# Acyl carrier protein and a small binder, edit by edit

The target is a bacterial acyl carrier protein.

Target sequence: MSTSDTVRSILVSKVYVEVPINEMDDDAGLRDDFGVDSLGFVELRAQLEDTFGIEIEDDDFNADNFSTIANIVGYVDRVKNGDAVGAPSTAQNT

Starting binder sequence: MKSKEELKREVAKEYYKIIRPFYDFFGLSEKETEEEFVKKAVPYFKKHPEKFKLGLKKYLAENQ

Computed backbone of the complex, before any changes:
Amino acid sequence: MSTSDTVRSILVSKVYVEVPINEMDDDAGLRDDFGVDSLGFVELRAQLEDTFGIEIEDDDFNADNFSTIANIVGYVDRVKNGDAVGAPSTAQNT
Amino acid sequence: MKSKEELKREVAKEYYKIIRPFYDFFGLSEKETEEEFVKKAVPYFKKHPEKFKLGLKKYLAENQ
Repeated sequence: MSTSDTVRSILVSKVYVEVPINEMDDDAGLRDDFGVDSLGFVELRAQLEDTFGIEIEDDDFNADNFSTIANIVGYVDRVKNGDAVGAPSTAQNT
Repeated sequence: MKSKEELKREVAKEYYKIIRPFYDFFGLSEKETEEEFVKKAVPYFKKHPEKFKLGLKKYLAENQ
């Protein structure tokens, strides 16, 4: 599954967004268009970390990175490629 | 020794500290206090224990 497909799956199954996966525009706002609230964003952060084996810094848990599916995917891909600042992580692909 | 209820409160307090600066984006009211957020978050963690376990893991790693 692509990063985008995985993020959409998390939103439906763990965050309980009511929008069908095939109607989730990558540029739609998670808060304003999908109705994700503070607890939903907390869950999303935790699920992204567990699923992708990454560590999301508190400073990165913000509107710039979490506003849309496209922003989340871009952030996750940057962290997976080692572009995240100051966070040496253990490789966890297996 | 902390009960599961107390741990849920501690996890919620950590999240409040993170989300409070971005209250508008995360849907937290400007006037909502830590206690008001915790009061909502604890029942949520009871309904979704998987979500509590992930938050607890992060809380324990930061408070060793």

Structures and outcomes alike are computed, and no experiment has confirmed any of them.

## p.Lys58Leu

Lys58 sits on the binder's third helix, where it forms a salt bridge with the target's Glu49 and lies close to the target's Arg45, a like charge. The edit puts a greasy leucine there. Is predicted binding to the target diminished in the p.Lys58Leu variant?

Yes, diminished. The model settles on no trustworthy placement for Leu58, so its new contacts can't be read. A likely cost is the salt bridge, since leucine has no charge to offer Glu49. The starting design remains the working design.

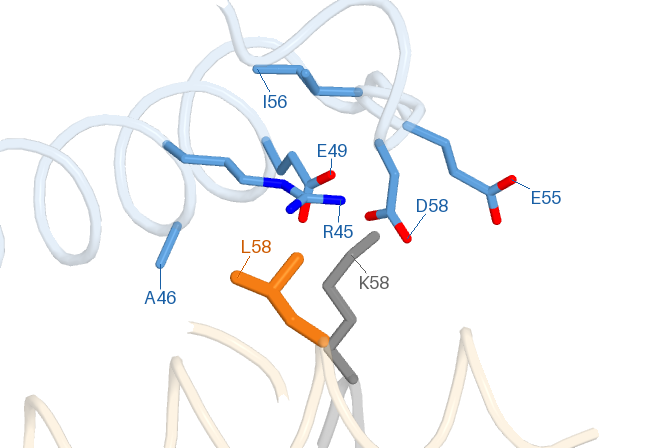
Close-up of p.Lys58Leu, with the old side chain gray, the new one orange, and the target's Arg45, Glu49 and Asp58 among the residues in blue. Throughout, dashed lines are the polar contacts of just the one model drawn; only those that persist from model to model count as bonds in the text.

## p.Lys40Leu

Now the binder's second helix. Lys40 only grazes the target's Leu39, and the edit swaps its charge for a greasy side chain. Does the p.Lys40Leu variant show enhanced predicted affinity over the working design?

No, diminished. Leucine beside leucine sounds promising, yet the placement of Leu40 is again too uncertain to interpret. The contacts don't explain the loss, and the working design stands.

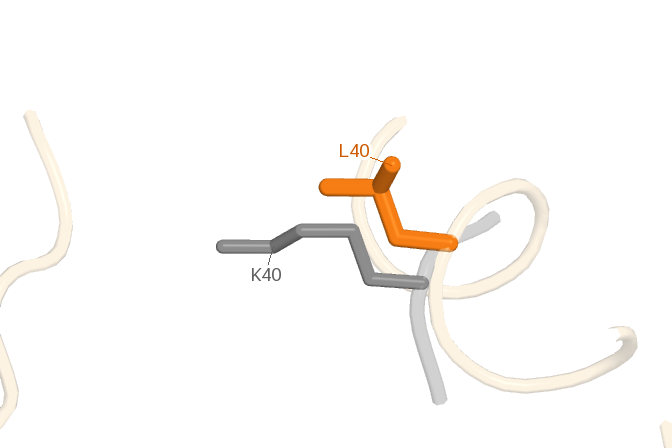
Close-up of p.Lys40Leu, with no target residue close enough to be drawn.

## p.Phe37His with p.Lys51Trp

Two edits arrive together. Phe37, on helix 2, rests against the target's Leu39. Lys51, on helix 3, hydrogen-bonds to the backbone of the target's Lys14 and touches its Glu43. Would p.Phe37His with p.Lys51Trp be a gain or a loss for binding, as modelled?

A loss. Neither new side chain has a placement worth reading. Trading a greasy ring for a more polar one beside Leu39 may contribute, but the pair can't be separated. The working design is unchanged.

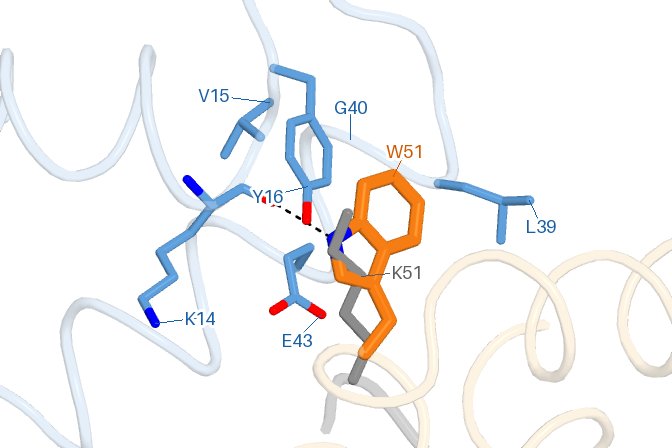
Close-up of p.Lys51Trp, with the target's Lys14, Tyr16, Leu39 and Glu43 among the residues drawn.

## p.Lys51Asn with p.Gly55Glu

What if Lys51 becomes a smaller, neutral asparagine, while Gly55, one helical turn along and without a lasting target contact, becomes glutamate? Is predicted binding diminished in this variant?

No; it is enhanced, and both edits are carried forward. Asn51 keeps the hydrogen bond to the backbone of the target's Lys14 and the contact with Glu43. Glu55 lies near Glu43, a like charge that hardly looks helpful. Elsewhere, the binder's Lys58 now touches the target's Ala46 and is no longer crowded by Arg45, which may help. Neither edit can claim the credit alone.

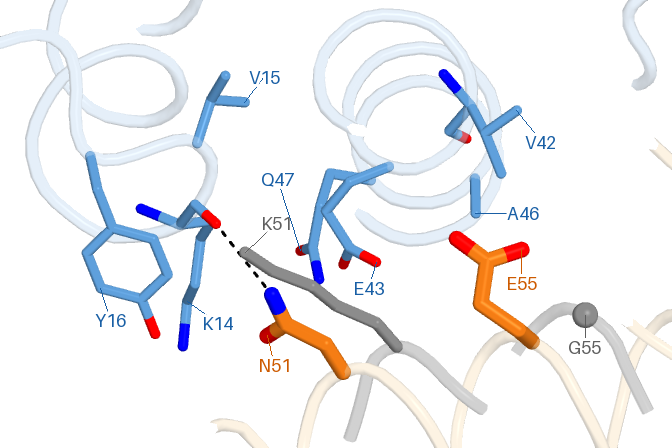
Close-up of p.Lys51Asn and p.Gly55Glu, with the target's Lys14, Val42, Glu43 and Ala46 among the residues drawn.

## p.Tyr15Ile with p.Asn51Leu

Tyr15, on helix 1, leans on the target's Val42. Asn51 has the contacts we have just met. Both now become greasy and aliphatic. Does the p.Tyr15Ile, p.Asn51Leu variant show enhanced predicted affinity over the working design?

Yes, enhanced, and the pair is carried forward. Ile15 keeps Val42. Leu51 gives up the hydrogen bond to Lys14's backbone but reaches Val42 as well as Glu43. The binder's Tyr44 also gains a hydrogen bond to Glu43. Extra greasy contact around Val42 is a plausible reason, though the edits came as a pair.

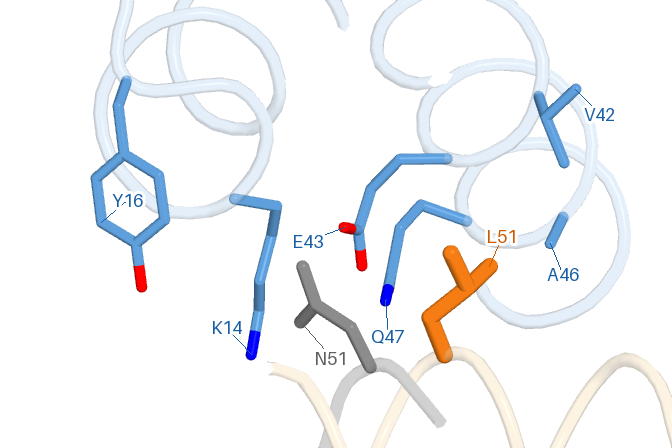
Close-up of p.Asn51Leu, with the target's Lys14, Val42, Glu43 and Ala46 among the residues drawn.

## p.Ile18Gln with p.Leu54Gln

Ile18, on helix 1, touches the target's Asp58; Leu54, on helix 3, covers its Ala46 and Asp50. Would turning both into glutamine be a gain or a loss for predicted binding?

A loss, so the working design stays. Gln18 keeps Asp58 and even adds a hydrogen bond to the target's Arg45. Gln54, however, has only faint contact with Ala46, Gln47 and Asp50. That weakened contact may outweigh the new hydrogen bond, but the two edits aren't tested apart.

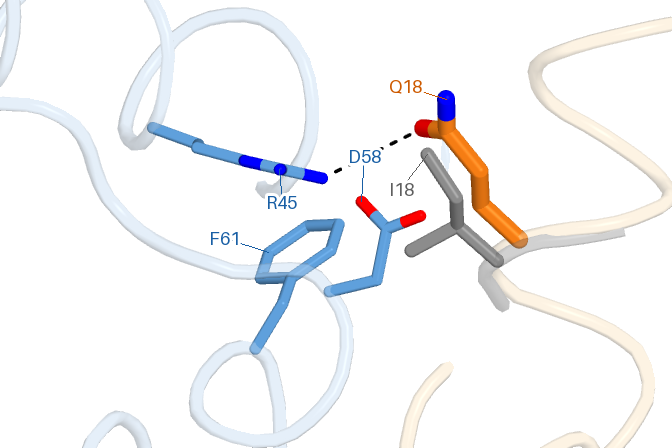
Close-up of p.Ile18Gln, with the target's Arg45, Asp58 and Phe61 drawn.

## p.Glu55His

Glu55 lightly brushes the target's Val42 and Ala46. A histidine would bring a ring instead of a negative charge. Is predicted binding diminished in the p.Glu55His variant?

Yes, and by a large margin; the working design is kept. His55 actually makes fuller contact with Val42 and Ala46. Yet the binder's Leu51 loses Val42, Tyr44 loses its hydrogen bond to Glu43, and Phe25 loses Asn62. The bulkier ring probably disturbs its neighbors more than it contributes.

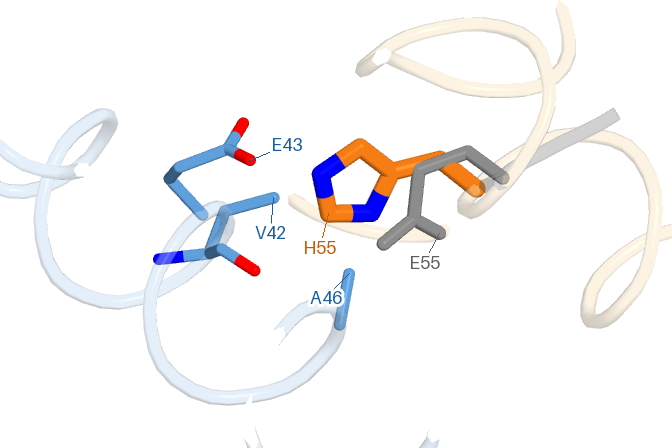
Close-up of p.Glu55His, with the target's Val42, Glu43 and Ala46 drawn.

## p.Leu54Phe with p.Glu55Asp

Back to helix 3: Leu54 against the target's Ala46 and Asp50, Glu55 just grazing Val42 and Ala46. Does the p.Leu54Phe, p.Glu55Asp variant show enhanced predicted affinity over the working design?

No, diminished, and neither edit is kept. Phe54 holds Ala46 and swaps Asp50 for Glu49, while Asp55 retains only a slight touch on Val42. A greasy ring beside acidic Glu49 may be a poor match, but the shorter acid at 55 could matter too.

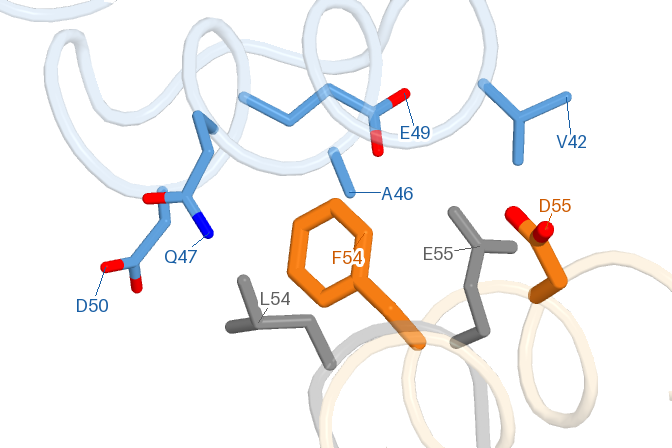
Close-up of p.Leu54Phe and p.Glu55Asp, with the target's Val42, Ala46, Glu49 and Asp50 among the residues drawn.

## p.Phe22Asn

Phe22 lies in the loop after helix 1, against the target's Asn62. Would replacing this large aromatic with a small polar asparagine be a gain or a loss for binding, as predicted?

A gain, and p.Phe22Asn is carried forward. Asn22 only skims the target's Phe61, so its own contacts don't explain the result. Perhaps a greasy ring is simply poorly matched to polar Asn62. Farther off, the binder's Ala41 now meets the target's Leu39.

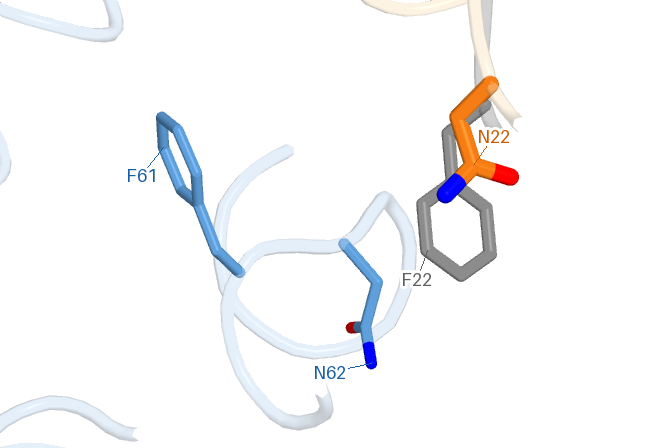
Close-up of p.Phe22Asn, with the target's Phe61 and Asn62 drawn.

## p.Ala41Met with p.Leu51Asn

Ala41, on helix 2, touches the target's Leu39, and Leu51 spans Val42 and Glu43. One edit enlarges a greasy side chain; the other restores asparagine at 51. Is predicted binding diminished in this variant?

Yes, diminished, so the working design holds. Met41 still meets Leu39, but Asn51 keeps only Glu43. Losing greasy contact with Val42 is a reasonable suspect, with the methionine not excluded.

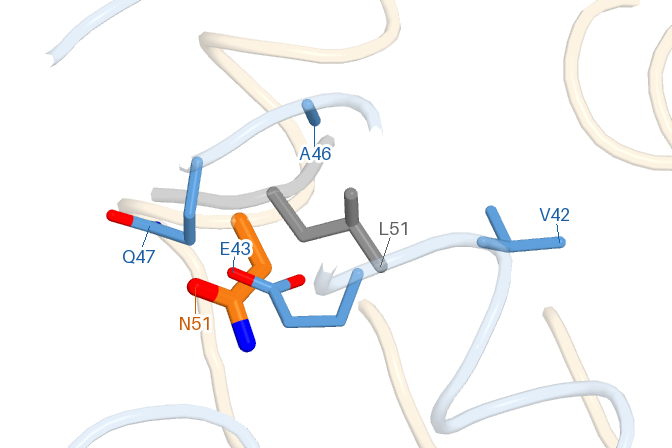
Close-up of p.Leu51Asn, with the target's Val42, Glu43, Ala46 and Gln47 drawn.

## p.Ile19Leu with p.Asp24Glu

Ile19, on helix 1, sits against the target's Phe61. Asp24, in the following loop, makes a hydrogen bond to the target's Arg31 through its backbone. Does the p.Ile19Leu, p.Asp24Glu variant show enhanced predicted affinity over the working design?

No, comparable, and the working design is retained. Leu19 keeps Phe61 and adds Val42, while Glu24 is left with a glancing touch on Arg31. The gain and the loss may roughly cancel.

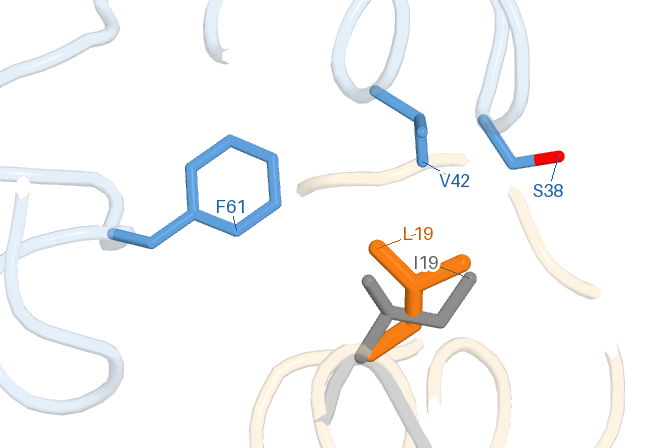
Close-up of p.Ile19Leu, with the target's Ser38, Val42 and Phe61 drawn.

## p.Met1Ser

Met1, at the binder's flexible start, has no lasting contact with the target. Would a small polar serine there be a gain or a loss for predicted binding?

A gain, and p.Met1Ser is carried forward. Ser1 has no lasting contact either, so nothing at the interface explains the improvement.

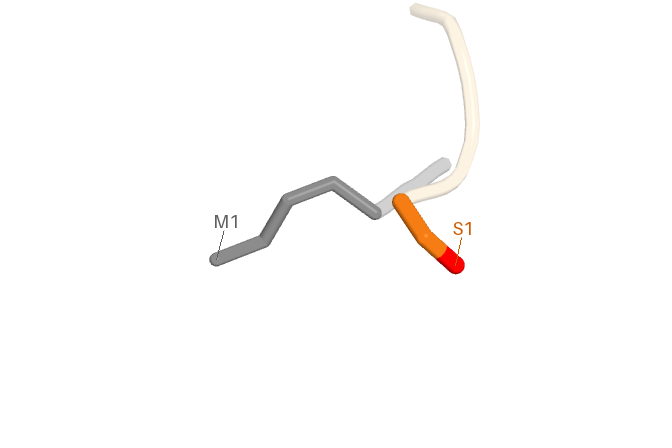
Close-up of p.Met1Ser, with no target residue close enough to be drawn.

## p.Leu28Ile with p.Leu51Ala

Leu28, in a loop, rests on the target's Ser38; Leu51 still covers Val42 and Glu43. Is predicted binding diminished when the first is reshaped and the second trimmed?

Yes, diminished, and the working design stays. Ile28 barely reaches Ser38, and Ala51 retains Glu43 but not Val42. Alanine is probably too small to replace leucine's greasy contact, though the loop edit may share the blame.

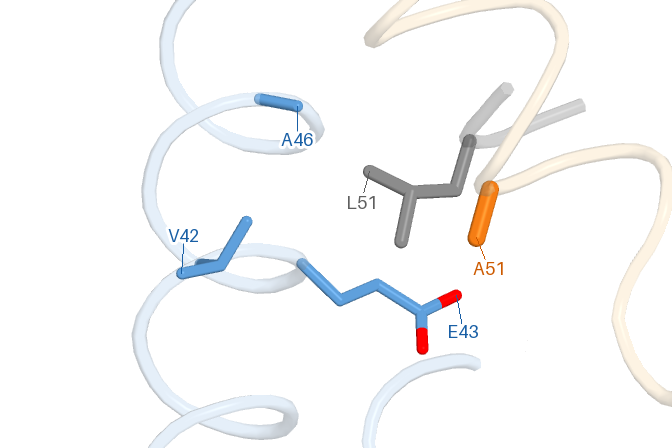
Close-up of p.Leu51Ala, with the target's Val42, Glu43 and Ala46 drawn.

## p.Leu54Trp with p.Lys58Ala

Leu54 touches the target's Ala46 and Asp50; Lys58 holds its salt bridge with Glu49. Does the p.Leu54Trp, p.Lys58Ala variant show enhanced predicted affinity over the working design?

No, comparable; neither edit is adopted. Trp54 covers Ala46, Glu49 and Asp50 and hydrogen-bonds to Glu49, while Ala58 has no lasting contact. The new bond to Glu49 may offset the lost salt bridge.

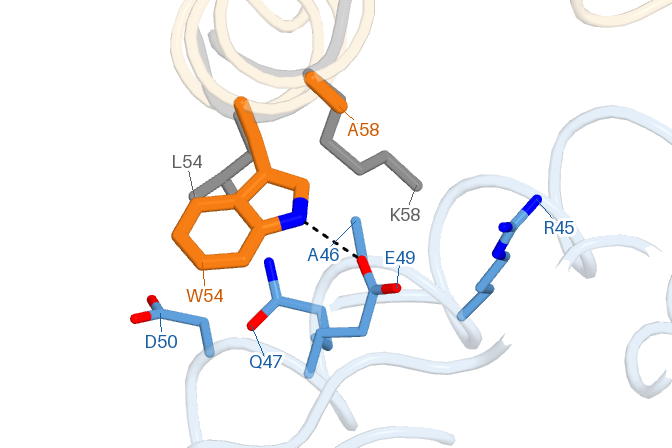
Close-up of p.Leu54Trp and p.Lys58Ala, with the target's Arg45, Ala46, Glu49 and Asp50 among the residues drawn.

## p.His48Tyr

His48, in the loop before helix 3, touches the target's Tyr16 and hydrogen-bonds to its Glu43. Would tyrosine be a gain or a loss for binding, as modelled?

A loss, leaving the working design as it was. Tyr48 stays against Tyr16 but has no hydrogen bond to Glu43, and the binder's Leu51 loses Val42. Those losses together are a plausible cause.

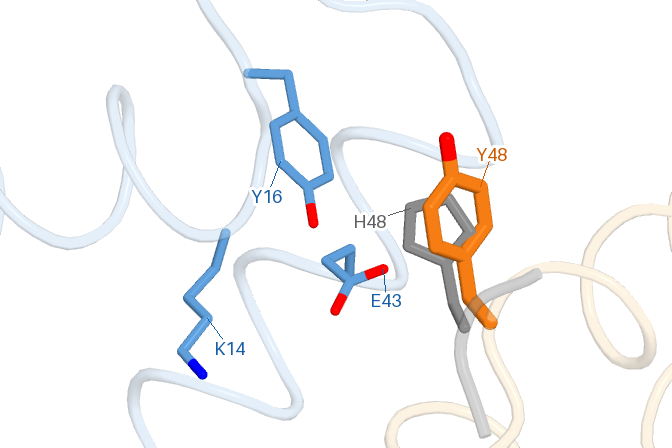
Close-up of p.His48Tyr, with the target's Lys14, Tyr16 and Glu43 drawn.

## p.Pro43Ala with p.Leu54His

Pro43, on helix 2, has no lasting target contact. Leu54 again covers Ala46 and Asp50. Is predicted binding diminished in the p.Pro43Ala, p.Leu54His variant?

No; it is enhanced, and both edits are carried forward. Ala43 remains without contact. His54 keeps Ala46, touches Glu49, and hydrogen-bonds to both Glu49 and Asp50. A polar ring likely suits that acidic pair better than leucine does, although p.Pro43Ala could also contribute.

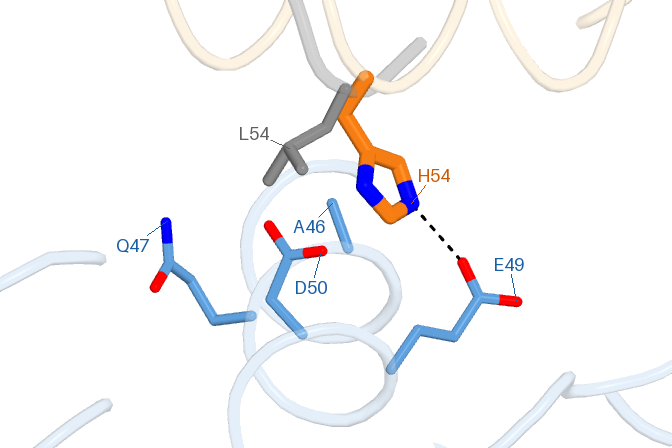
Close-up of p.Leu54His, with the target's Ala46, Gln47, Glu49 and Asp50 drawn.

## p.Asp24Glu with p.His48Phe

Asp24 still bonds to Arg31 through its backbone, but His48 now only lightly touches Tyr16 and Glu43. Does the p.Asp24Glu, p.His48Phe variant show enhanced predicted affinity over the working design?

No, comparable, and the working design is kept. Glu24 preserves the backbone hydrogen bond, and Phe48 sits more fully against Tyr16. With no hydrogen bond from His48 to Glu43 left to lose, the aromatic swap may cost little here.

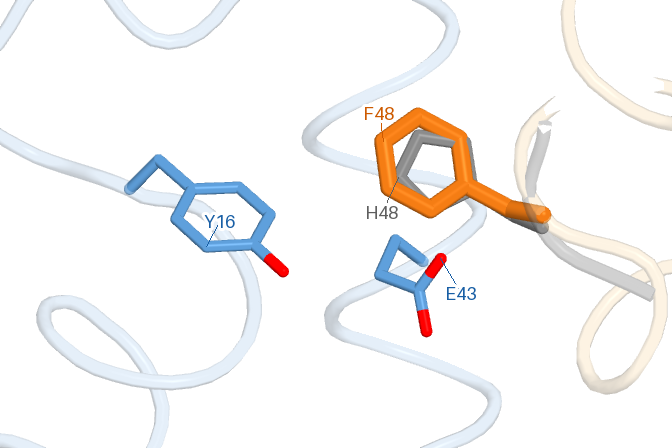
Close-up of p.His48Phe, with the target's Tyr16 and Glu43 drawn.

## p.Ile15Leu

Ile15 rests on the target's Val42. Would its close cousin leucine be a gain or a loss for predicted binding?

Neither one, so isoleucine stays. Leu15 keeps Val42, as expected of a greasy side chain of the same size. The binder's Glu55 gains a salt bridge with the target's Arg45, without a visible benefit overall.

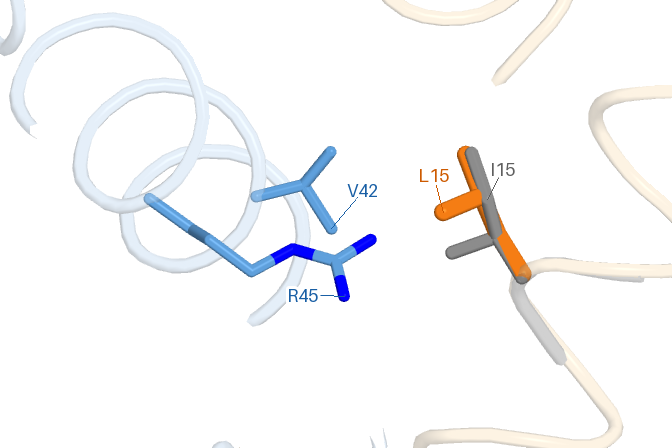
Close-up of p.Ile15Leu, with the target's Val42 and Arg45 drawn.

## p.Leu28Met

Leu28 lies against the target's Ser38. Is predicted binding diminished in the p.Leu28Met variant?

No, it is undiminished, but neither is it improved, and the working design keeps leucine. Met28 has no lasting target contact, which suggests that the touch on Ser38 matters little.

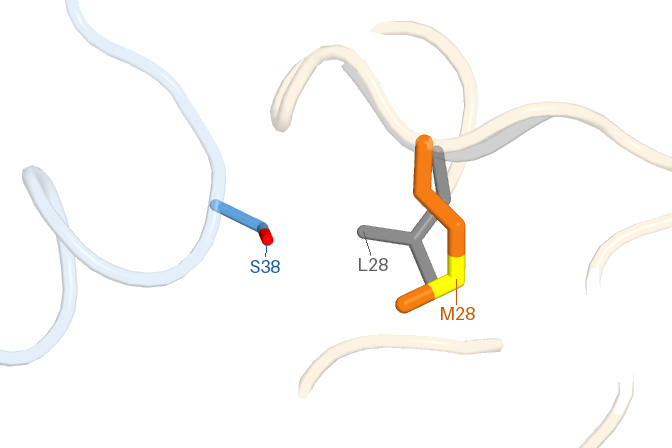
Close-up of p.Leu28Met, with the target's Ser38 drawn.

## The best design

The overall best is the variant that brought in p.Pro43Ala and p.Leu54His. Relative to the start, it carries Ser1, Ile15, Asn22, Ala43, Leu51, His54 and Glu55, and its predicted binding is far stronger.

Final binder sequence: SKSKEELKREVAKEIYKIIRPNYDFFGLSEKETEEEFVKKAVAYFKKHPELFKHELKKYLAENQ

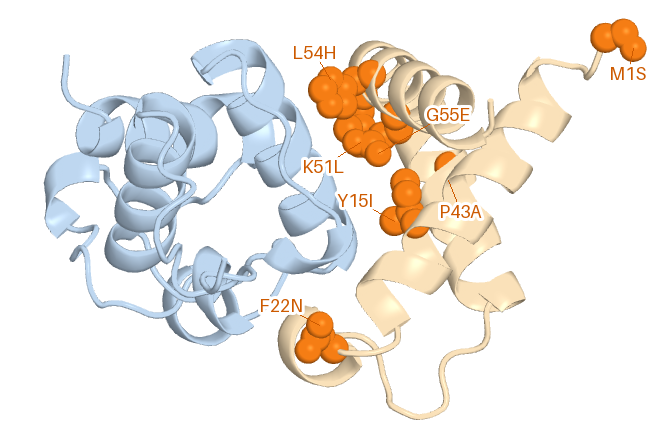
The whole final complex, with the target pale blue, the binder pale orange, and the side chains that differ from the start shown as orange spheres.

## What does this target want from a binder?

Around the target's Val42, the predictions favor greasy side chains of middling size. At binder position 15, isoleucine and leucine serve equally well. At 51, leucine looks best: asparagine and alanine both lose Val42 and fare worse, though always alongside another edit.

Beside the target's Glu49 and Asp50, position 54 seems to want a side chain that covers Ala46 and also hydrogen-bonds to the acids. Histidine does both; glutamine and phenylalanine, each tested with a partner edit, do not. At 58, lysine's salt bridge with Glu49 is worth keeping, since leucine alone is predicted to weaken binding. Alanine is tolerated only in company with Trp54.

Position 55 favors glutamate over histidine, clearly so, and perhaps over aspartate. In the loop, asparagine is favored over phenylalanine at 22, while 24 and 28 tolerate modest changes. Phe25 and Phe26, never edited, supply much of the aromatic contact with the target's Phe41 and Phe61.

What should be avoided? Bulk at 55, greasy replacements for the lysines at 40 and 58, and any trade that costs the contact with Val42. And p.Met1Ser leaves a caution: some predicted gains have no explanation at the interface.